The target is a desulfoferrodoxin from Nitrospinota, one of a family of iron proteins that helps microbes dispose of superoxide. The sequence used here may be only one domain of it.

Target sequence: MARGLLATAGLLVLNPLKNAFAENYAASKAEPDLLARINRAKDPGTLRGLEVGHAPQIKSPDAVKAGEPFEVEVAVGQKLHEMIPTHYIDWIDLYAGEIFLTKMVLTPNLTQPVFKTMLVLRESAALRAVEHCNIHGLWEGTKRIEVV

The site mixes greasy and charged surface. Helices supply L34, L35 and L50 along with the acid E51. Loops supply T86, H87 and I135 and the bases K42 and R48, while D90, W91 and V105 lie on strands.

The binder is a minibinder of 70 residues: one helix, a long loop, then a second helix.

Starting design: MSEELRRAQYEHREFLLEVFAKQGLEVGPYDPDNPDGPDGQDPPIASVPFTPEEQATLREKMERIQRLLQ

The predicted pose of the binder on its target:
């Protein structure tokens, strides 16, 4: 981790787990900062432009019981993104808060940018789906799930 | 993700942007305050013609990415 990213007196290096999310997406020296920036829909309730095909959509219950498995579907995007070698989604990550859960690696022509998985939560969390488009970079969508 | 995989993805994207630019297609950074602006809709990149040499380069770059994913 570059010290410049953690510019104040070590306070930004207080929790390695909290920093894992940022480190997973940090650009290498050969990668431009544009690909490291995470894009988000301005208004998730009303998607426009590039947001329609890129903002990840999370389908799940709004509330779940602690310790009880539930299904989550993640799709990129509201209109499924094309999957051709010149323009495709190469992977989708899923997090609960800052905790990495799973990654789907995609193959152009042969896979679609959507998956389902079973999750268990013991406390309320924001699910965070992050996808990478080979042309349009990183995009995040979120959904809060309450544990009752 | 390995640093080599990220570099391969970067090089693949840079190659594609060069091909798109020859066809007058410009890709810029996304602006959340203007999602309908010049960069606010998907360009018609699925219709961009590739020369046989460009197709061979595309295959090489895709194969490298696939090897690095294994």
């Amino acid at each position: 981790m570059a010290r410049g990213l953690l510019a104040t007196a070590g306070l930004l290096v207080l929790n390695p787990l909290k920093n894992a999310f940022a480190e997973n997406y940090a650009a290498s020296k050969a990668e431009p900062d544009l690909l490291a920036r995470i894009n988000r829909a301005k208004d998730p309730g009303t998607l426009r432009g590039l947001e329609v095909g890129h903002a990840p959509q999370i389908k799940s219950p709004d509330a779940v019981k602690a310790g009880e498995p539930f299904e989550v579907e993640v799709a990129v995007g509201q209109k499924l993104h094309e999957m051709i070698p010149t323009h495709y989604i190469d992977w989708i990550d899923l997090y609960a808060g800052e905790i990495f859960l799973t990654k789907m690696v995609l193959t152009p022509n042969l896979t679609q940018p959507v998956f389902k998985t079973m999750l268990v939560l013991r406390e309320s969390a924001a699910l965070r789906a992050v996808e990478h488009c080979n042309i349009h970079g990183l995009w995040e969508g979120t959904k809060r799930i309450e544990v009752v | 993700m390995s640093e080599e995989l990220r570099r391969a993805q970067y090089e693949h994207r840079e190659f594609l942007l060069e091909v798109f630019a020859k066809q007058g297609l410009e890709v810029g950074p996304y602006d959340p305050d203007n999602p309908d602006g010049p960069d606010g809709q998907d360009p018609p990149i699925a219709s961009v013609p590739f020369t046989p040499e460009e197709q061979a380069t595309l295959r090489e770059k895709m194969e490298r990415i696939q090897r690095l994913l294994q």

In its first helix, L16 and F20 lie against the target's I135, and R13 hydrogen-bonds to the backbone there. In the loop, Y30 sits among N39, L50, E51 and W139, while D33 and D36 form salt bridges with K42 and R48. The second helix brings L58 and M62 to P85, and L69 to V105.

Everything here is computed, not measured: the structures are predicted, and a model's score for the interface, not a laboratory assay, decides each outcome. Whether any of these designs really binds is unknown.

## Mutant 1: D39Y

The replacement D39Y, in the binder's loop, is predicted to boost binding, so it is kept. Position 39 itself changes little: aspartate only grazes the target's L50, and so does tyrosine. The visible gain is nearby, where the binder's Y30 adds a hydrogen bond to the backbone of R48. That bond may contribute, but the contacts do not fully explain the result.

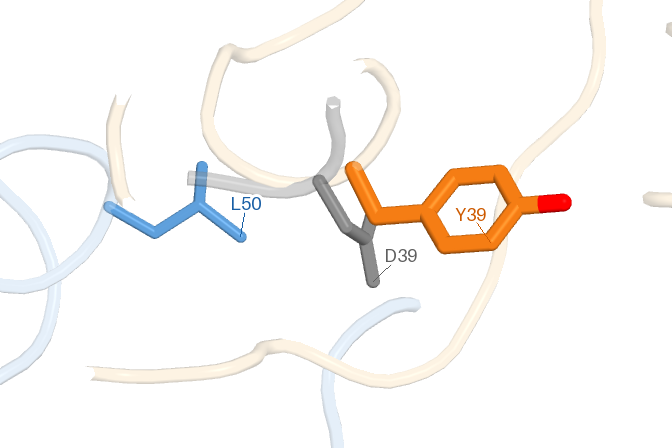
D39Y beside the target's L50, with the old side chain in gray, the new one in orange and the target in blue. The close-ups each come from a single predicted structure, whose polar contacts are dashed; only those that persist from model to model count as bonds in the text.

## Mutant 2: R7M, Y10L, D42L

With R7M and Y10L in the first helix and D42L in the loop, computed binding goes down sharply, and the best design so far stays as it is. Before the change, R7 has no lasting contact, Y10 touches L35 lightly, and D42 rests against L50. Afterwards the model cannot place the binder with confidence, so there are no new contacts to compare. The three replacements arrive together, and none can be singled out.

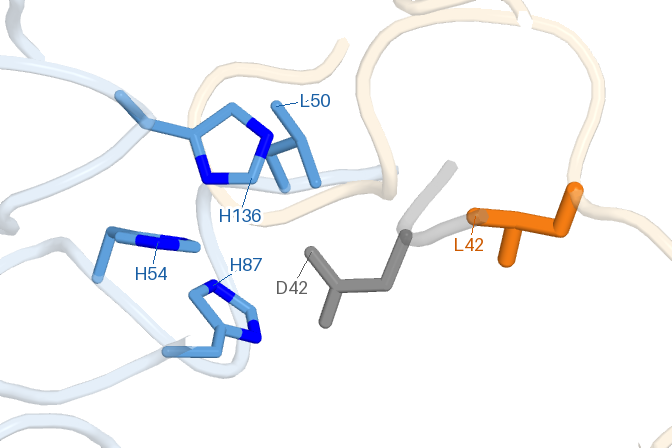
D42L laid onto the earlier design's pose, near the target's L50, H54, H87 and H136.

## Mutant 3: M1Q, Y10L, I65L

M1Q at the start of the chain, Y10L in the first helix and I65L in the second are together predicted to diminish binding strongly; none is kept. In the best design so far, M1 makes slight contact with W91, Y10 does the same with L35, and I65 does not reach the target reliably. The mutant has no dependable placement, so the contacts cannot show which replacement matters.

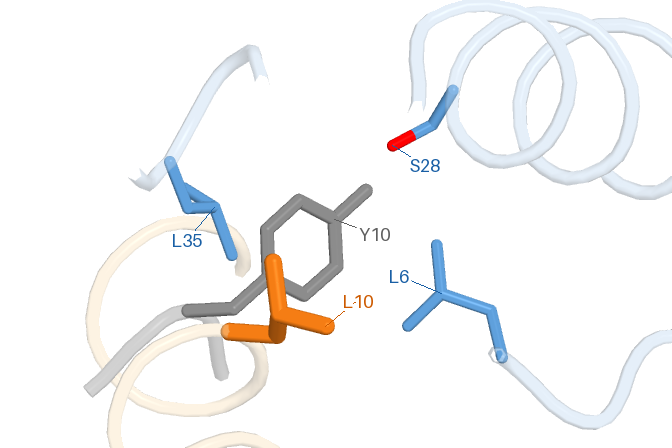
Y10L laid onto the earlier design's pose, near the target's L6, S28 and L35.

## Mutant 4: D42E

Replacing loop residue D42 with glutamate, D42E, leaves predicted affinity essentially unchanged, and the best design so far keeps its aspartate. Both side chains rest against L50, and the longer glutamate also hydrogen-bonds to H54. The binder moves a little: I45 gains contact with T86, while M62 loses P85. Keeping the negative charge probably helps make this swap tolerable.

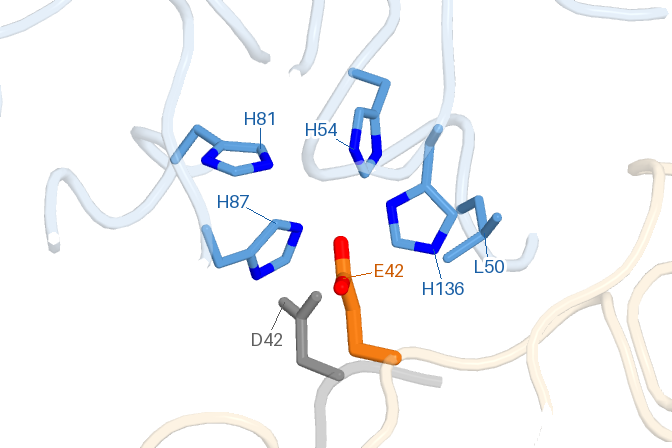
D42E near the target's L50, H54, H81, H87 and H136.

## Mutant 5: I45T

For I45T, in the loop, predicted affinity decreases by a wide margin, and isoleucine stays. I45 lies against H87, whereas T45 has no lasting contact in a binder that now docks differently. Threonine is smaller and more polar, so it probably offers less hydrophobic contact here. Why the whole pose changes is not clear from the contacts.

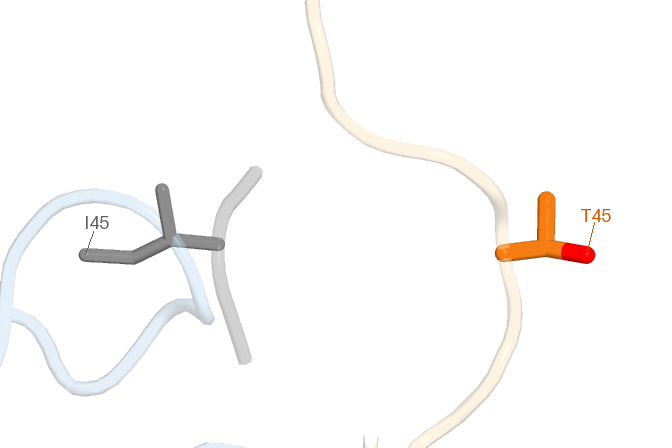
I45T with the old binder laid onto the new pose, where no target residue is close enough to be drawn.

## Mutant 6: R13Y

R13Y, in the first helix, is predicted to diminish binding, and the best design so far retains arginine. R13 rests against I135 and hydrogen-bonds to its backbone. Y13 turns up against L35 instead, without that hydrogen bond, and V27 also loses its contact with I135 as the binder shifts. The lost polar contact is a likely part of the cost.

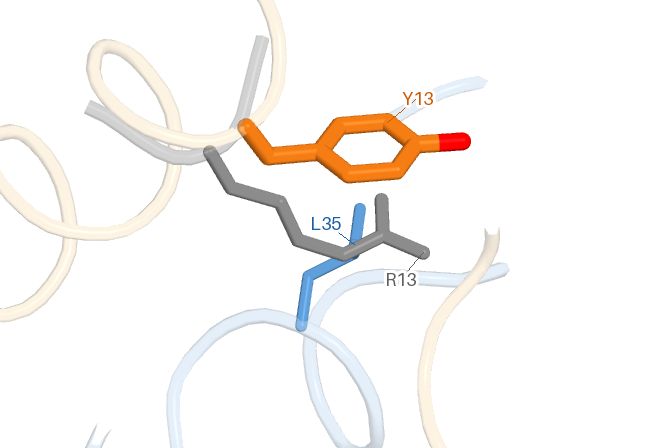
R13Y with the old binder laid onto the new pose, near the target's L35.

## Mutant 7: F20M, Y30L, I45E

F20M in the first helix, with Y30L and I45E in the loop, sends computed binding far down; all three are dropped. M20 meets T86 where F20 met I135. L30 touches E31 and H136, but gives up Y30's contacts with L50, E51 and W139 and its hydrogen bonds to E51 and the backbone of R48. E45 loses H87. Leucine cannot make a side-chain hydrogen bond, which probably hurts at position 30, though the shares of the three remain unknown.

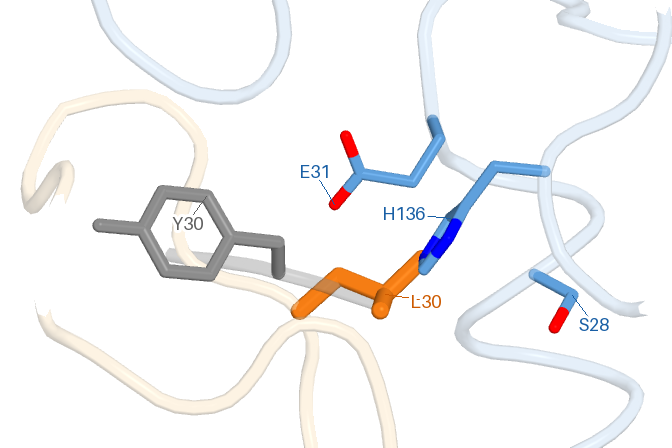
Y30L with the old binder laid onto the new pose, near the target's S28, E31 and H136.

## Mutant 8: R13H, F20L, P29L

Computed binding goes down heavily with R13H and F20L in the first helix and P29L in the loop, so none is carried forward. H13 still hydrogen-bonds to the backbone of I135 and adds contact with L35. L20, however, loses F20's hold on I135. L29 gains L34, and Y30 now bonds to the backbone of R40 rather than R48. Leucine's smaller, non-aromatic side chain may fill the space at position 20 less well, but the trial does not isolate it.

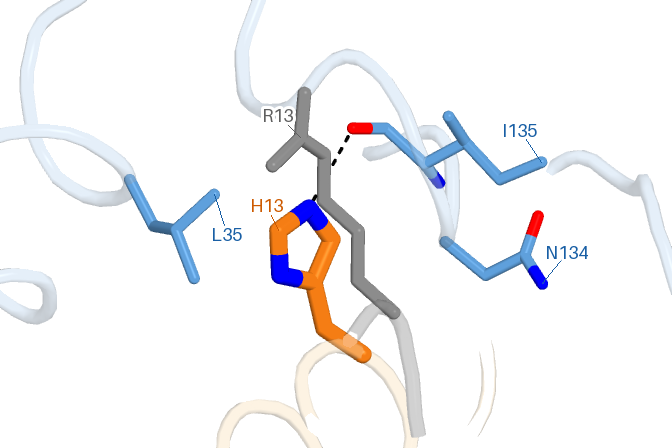
R13H near the target's L35, N134 and I135.

## Mutant 9: L16N, Y30V, L69N

L16N in the first helix, Y30V in the loop and L69N in the second helix are jointly predicted to diminish binding severely, and the best design so far is unchanged. N16 keeps T86 but loses I135; N69 loses V105. V30 gives up the contacts of Y30 with L50, E51 and W139, leaving only a hydrogen bond from its own backbone to R37. The salt bridge from D33 to K42 also disappears. Trading greasy side chains for polar asparagine probably weakens the hydrophobic contact, but no single replacement can be blamed.

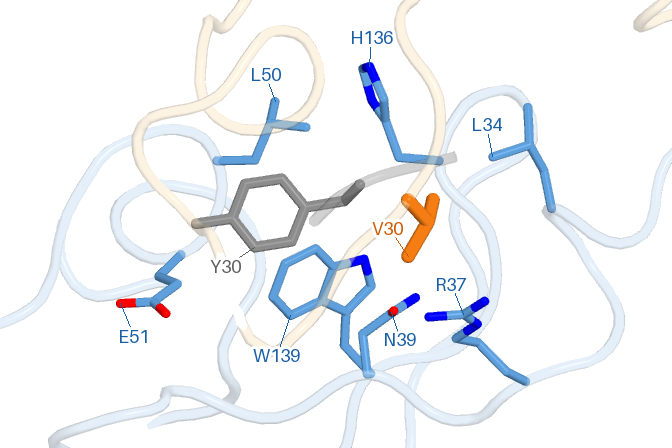
Y30V near the target's L34, R37, N39, L50, E51, H136 and W139.

## Mutant 10: E3N

E3N, near the start of the first helix, makes no real difference to predicted affinity, and glutamate is retained. Neither side chain has a lasting contact with the target, which fits the flat result. Elsewhere, Y30 exchanges its hydrogen bond to the backbone of R48 for one to the backbone of R40.

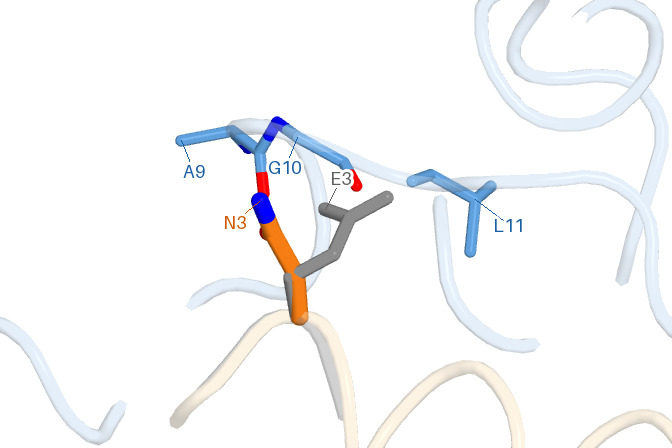
E3N with the old binder laid onto the new pose, near the target's A9, G10 and L11.

## Mutant 11: L16E

With L16E, in the first helix, predicted affinity decreases drastically, and leucine stays. L16 lies against T86 and I135. With glutamate there, the model finds no placement it trusts. A charged side chain is probably a poor match for this largely greasy contact.

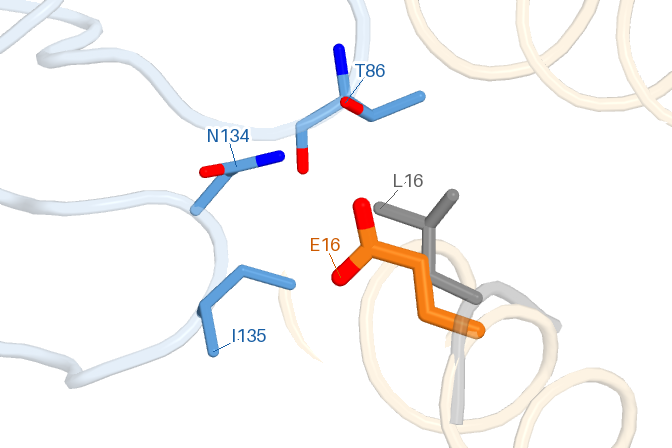
L16E laid onto the earlier design's pose, near the target's T86, N134 and I135.

## Mutant 12: Q9E, Q41N, L69I

Q9E in the first helix, Q41N in the loop and L69I in the second helix together bring a large drop in computed binding, and none is kept. Q9 hydrogen-bonds to D90 and rests against H132, Q41 only skims L50, and L69 covers V105. The mutant's placement is too uncertain to read. Glutamate would bring a negative charge close to the acid D90, a plausible problem, but the other two replacements could matter as well.

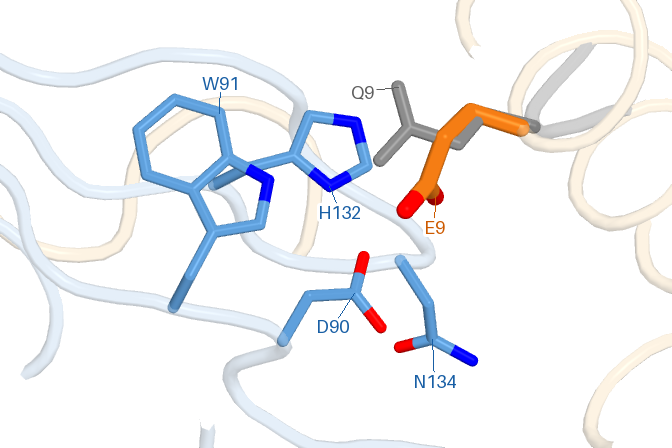
Q9E laid onto the earlier design's pose, near the target's D90, W91, H132 and N134.

## Mutant 13: E3D, Y30R, D33N

E3D in the first helix, with Y30R and D33N in the loop, is predicted to diminish binding greatly, and the best design so far stands. Position 3 has no lasting contact before or after. R30 loses everything Y30 holds, and N33 loses the salt bridge with K42 in a binder that docks differently. Asparagine has no charge to pair with lysine, which probably adds to the loss, though its share is not isolated.

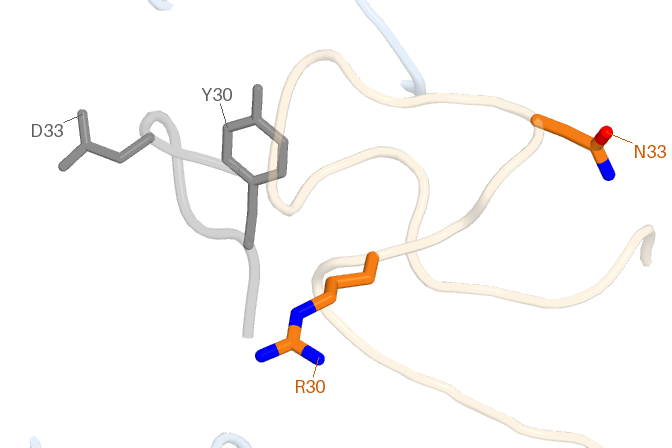
Y30R and D33N with the old binder laid onto the new pose, where no target residue is close enough to be drawn.

## Mutant 14: E26P

For E26P, in the loop after the first helix, predicted affinity increases, and proline is kept alongside Y39. Neither glutamate nor proline at position 26 has a lasting contact with the target. Elsewhere, I45 and L58 both gain contact with T86. This added contact may help, but how position 26 brings it about is not visible.

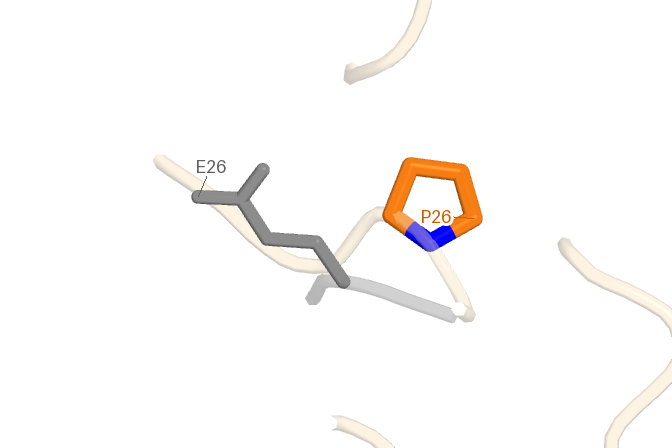
E26P with the old binder laid onto the new pose, where no target residue is close enough to be drawn.

## Mutant 15: I45T

I45T, now tried alongside Y39 and P26, leaves computed binding about level, so isoleucine remains. I45 touches T86, H87 and I135; T45 has a hydrogen bond to T86 instead. Q9 gains hydrogen bonds to D90 and H132, while H12 and R13 lose theirs to the target's backbone. The new polar contacts probably offset the lost ones.

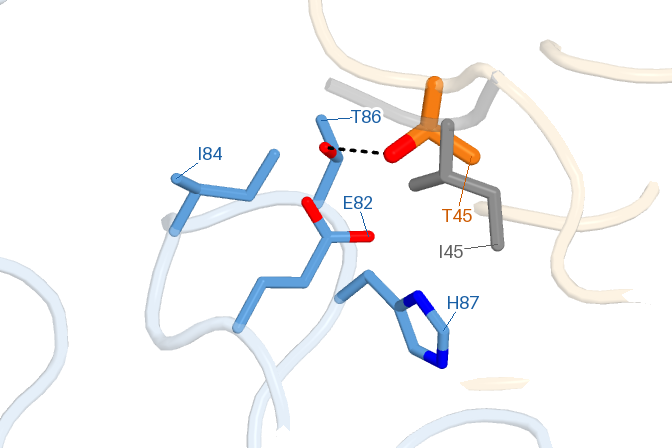
I45T with the old binder laid onto the new pose, near the target's E82, I84, T86 and H87.

## Mutant 16: H12R, P44D, I45T

H12R in the first helix, with P44D and I45T in the loop, is predicted to boost binding, and all three are kept. H12 hydrogen-bonds to the backbone of P85; R12 instead bonds to Y88, forms a salt bridge with D90 and touches N134. T45 hydrogen-bonds to T86 and stays against H87. Position 44 has no lasting contact either way. Arginine's positive charge suits the acid D90 and is a likely contributor, but the three replacements are not separated.

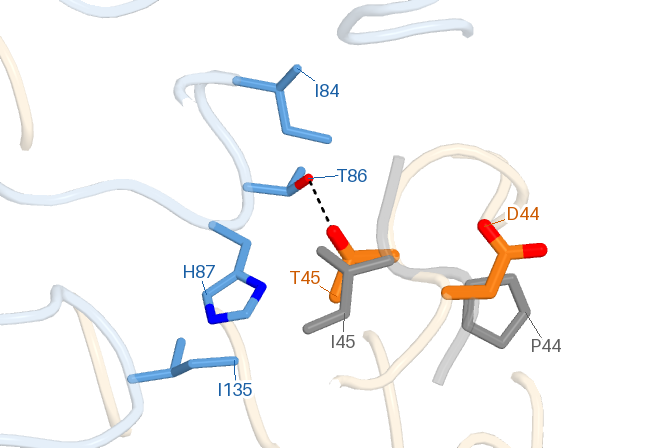
I45T and P44D with the old binder laid onto the new pose, near the target's I84, T86, H87 and I135.

## The final design

This last mutant is the overall best, and its predicted affinity is far above that of the starting design. It carries H12R, E26P, D39Y, P44D and I45T.

Final design: MSEELRRAQYERREFLLEVFAKQGLPVGPYDPDNPDGPYGQDPDTASVPFTPEEQATLREKMERIQRLLQ

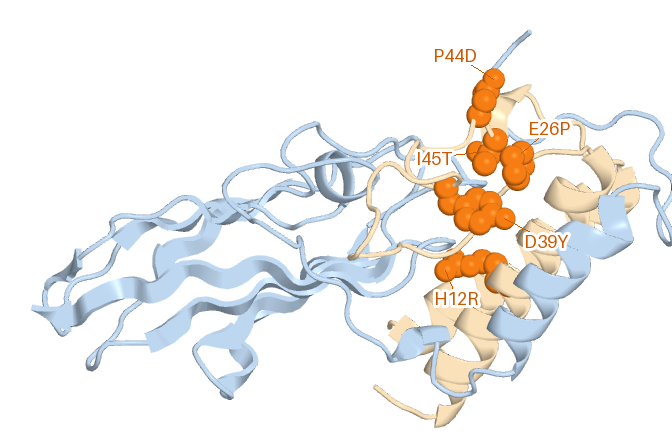
The whole final complex, with the target in pale blue, the binder in pale orange and the side chains that differ from the start as orange spheres.

## What this target wants from a binder

The predictions favor a greasy first helix against T86 and I135. Leucine at position 16 has the clearest support, since glutamate alone is very costly there. Phenylalanine at 20 looks useful, but its replacements were only tried in company. Arginine suits 13 better than tyrosine does, and arginine at 12 can pair with D90, though its benefit is not isolated.

In the loop, tyrosine at 30 appears central: leucine, valine and arginine all accompany large losses, always with other changes. Acids at 33 and 36 match the bases K42 and R48, and position 42 accepts either acid. Tyrosine at 39 and proline at 26 each help alone, for reasons the contacts leave partly open. Position 45 depends on its surroundings: threonine is costly in one background and neutral in another, then part of a gain.

The second helix seems to want greasy residues facing P85 and V105, though this is less directly tested. Best avoided are a charge at 16 and the loss of tyrosine at 30. Position 3, which hardly meets the target, matters little when changed to asparagine.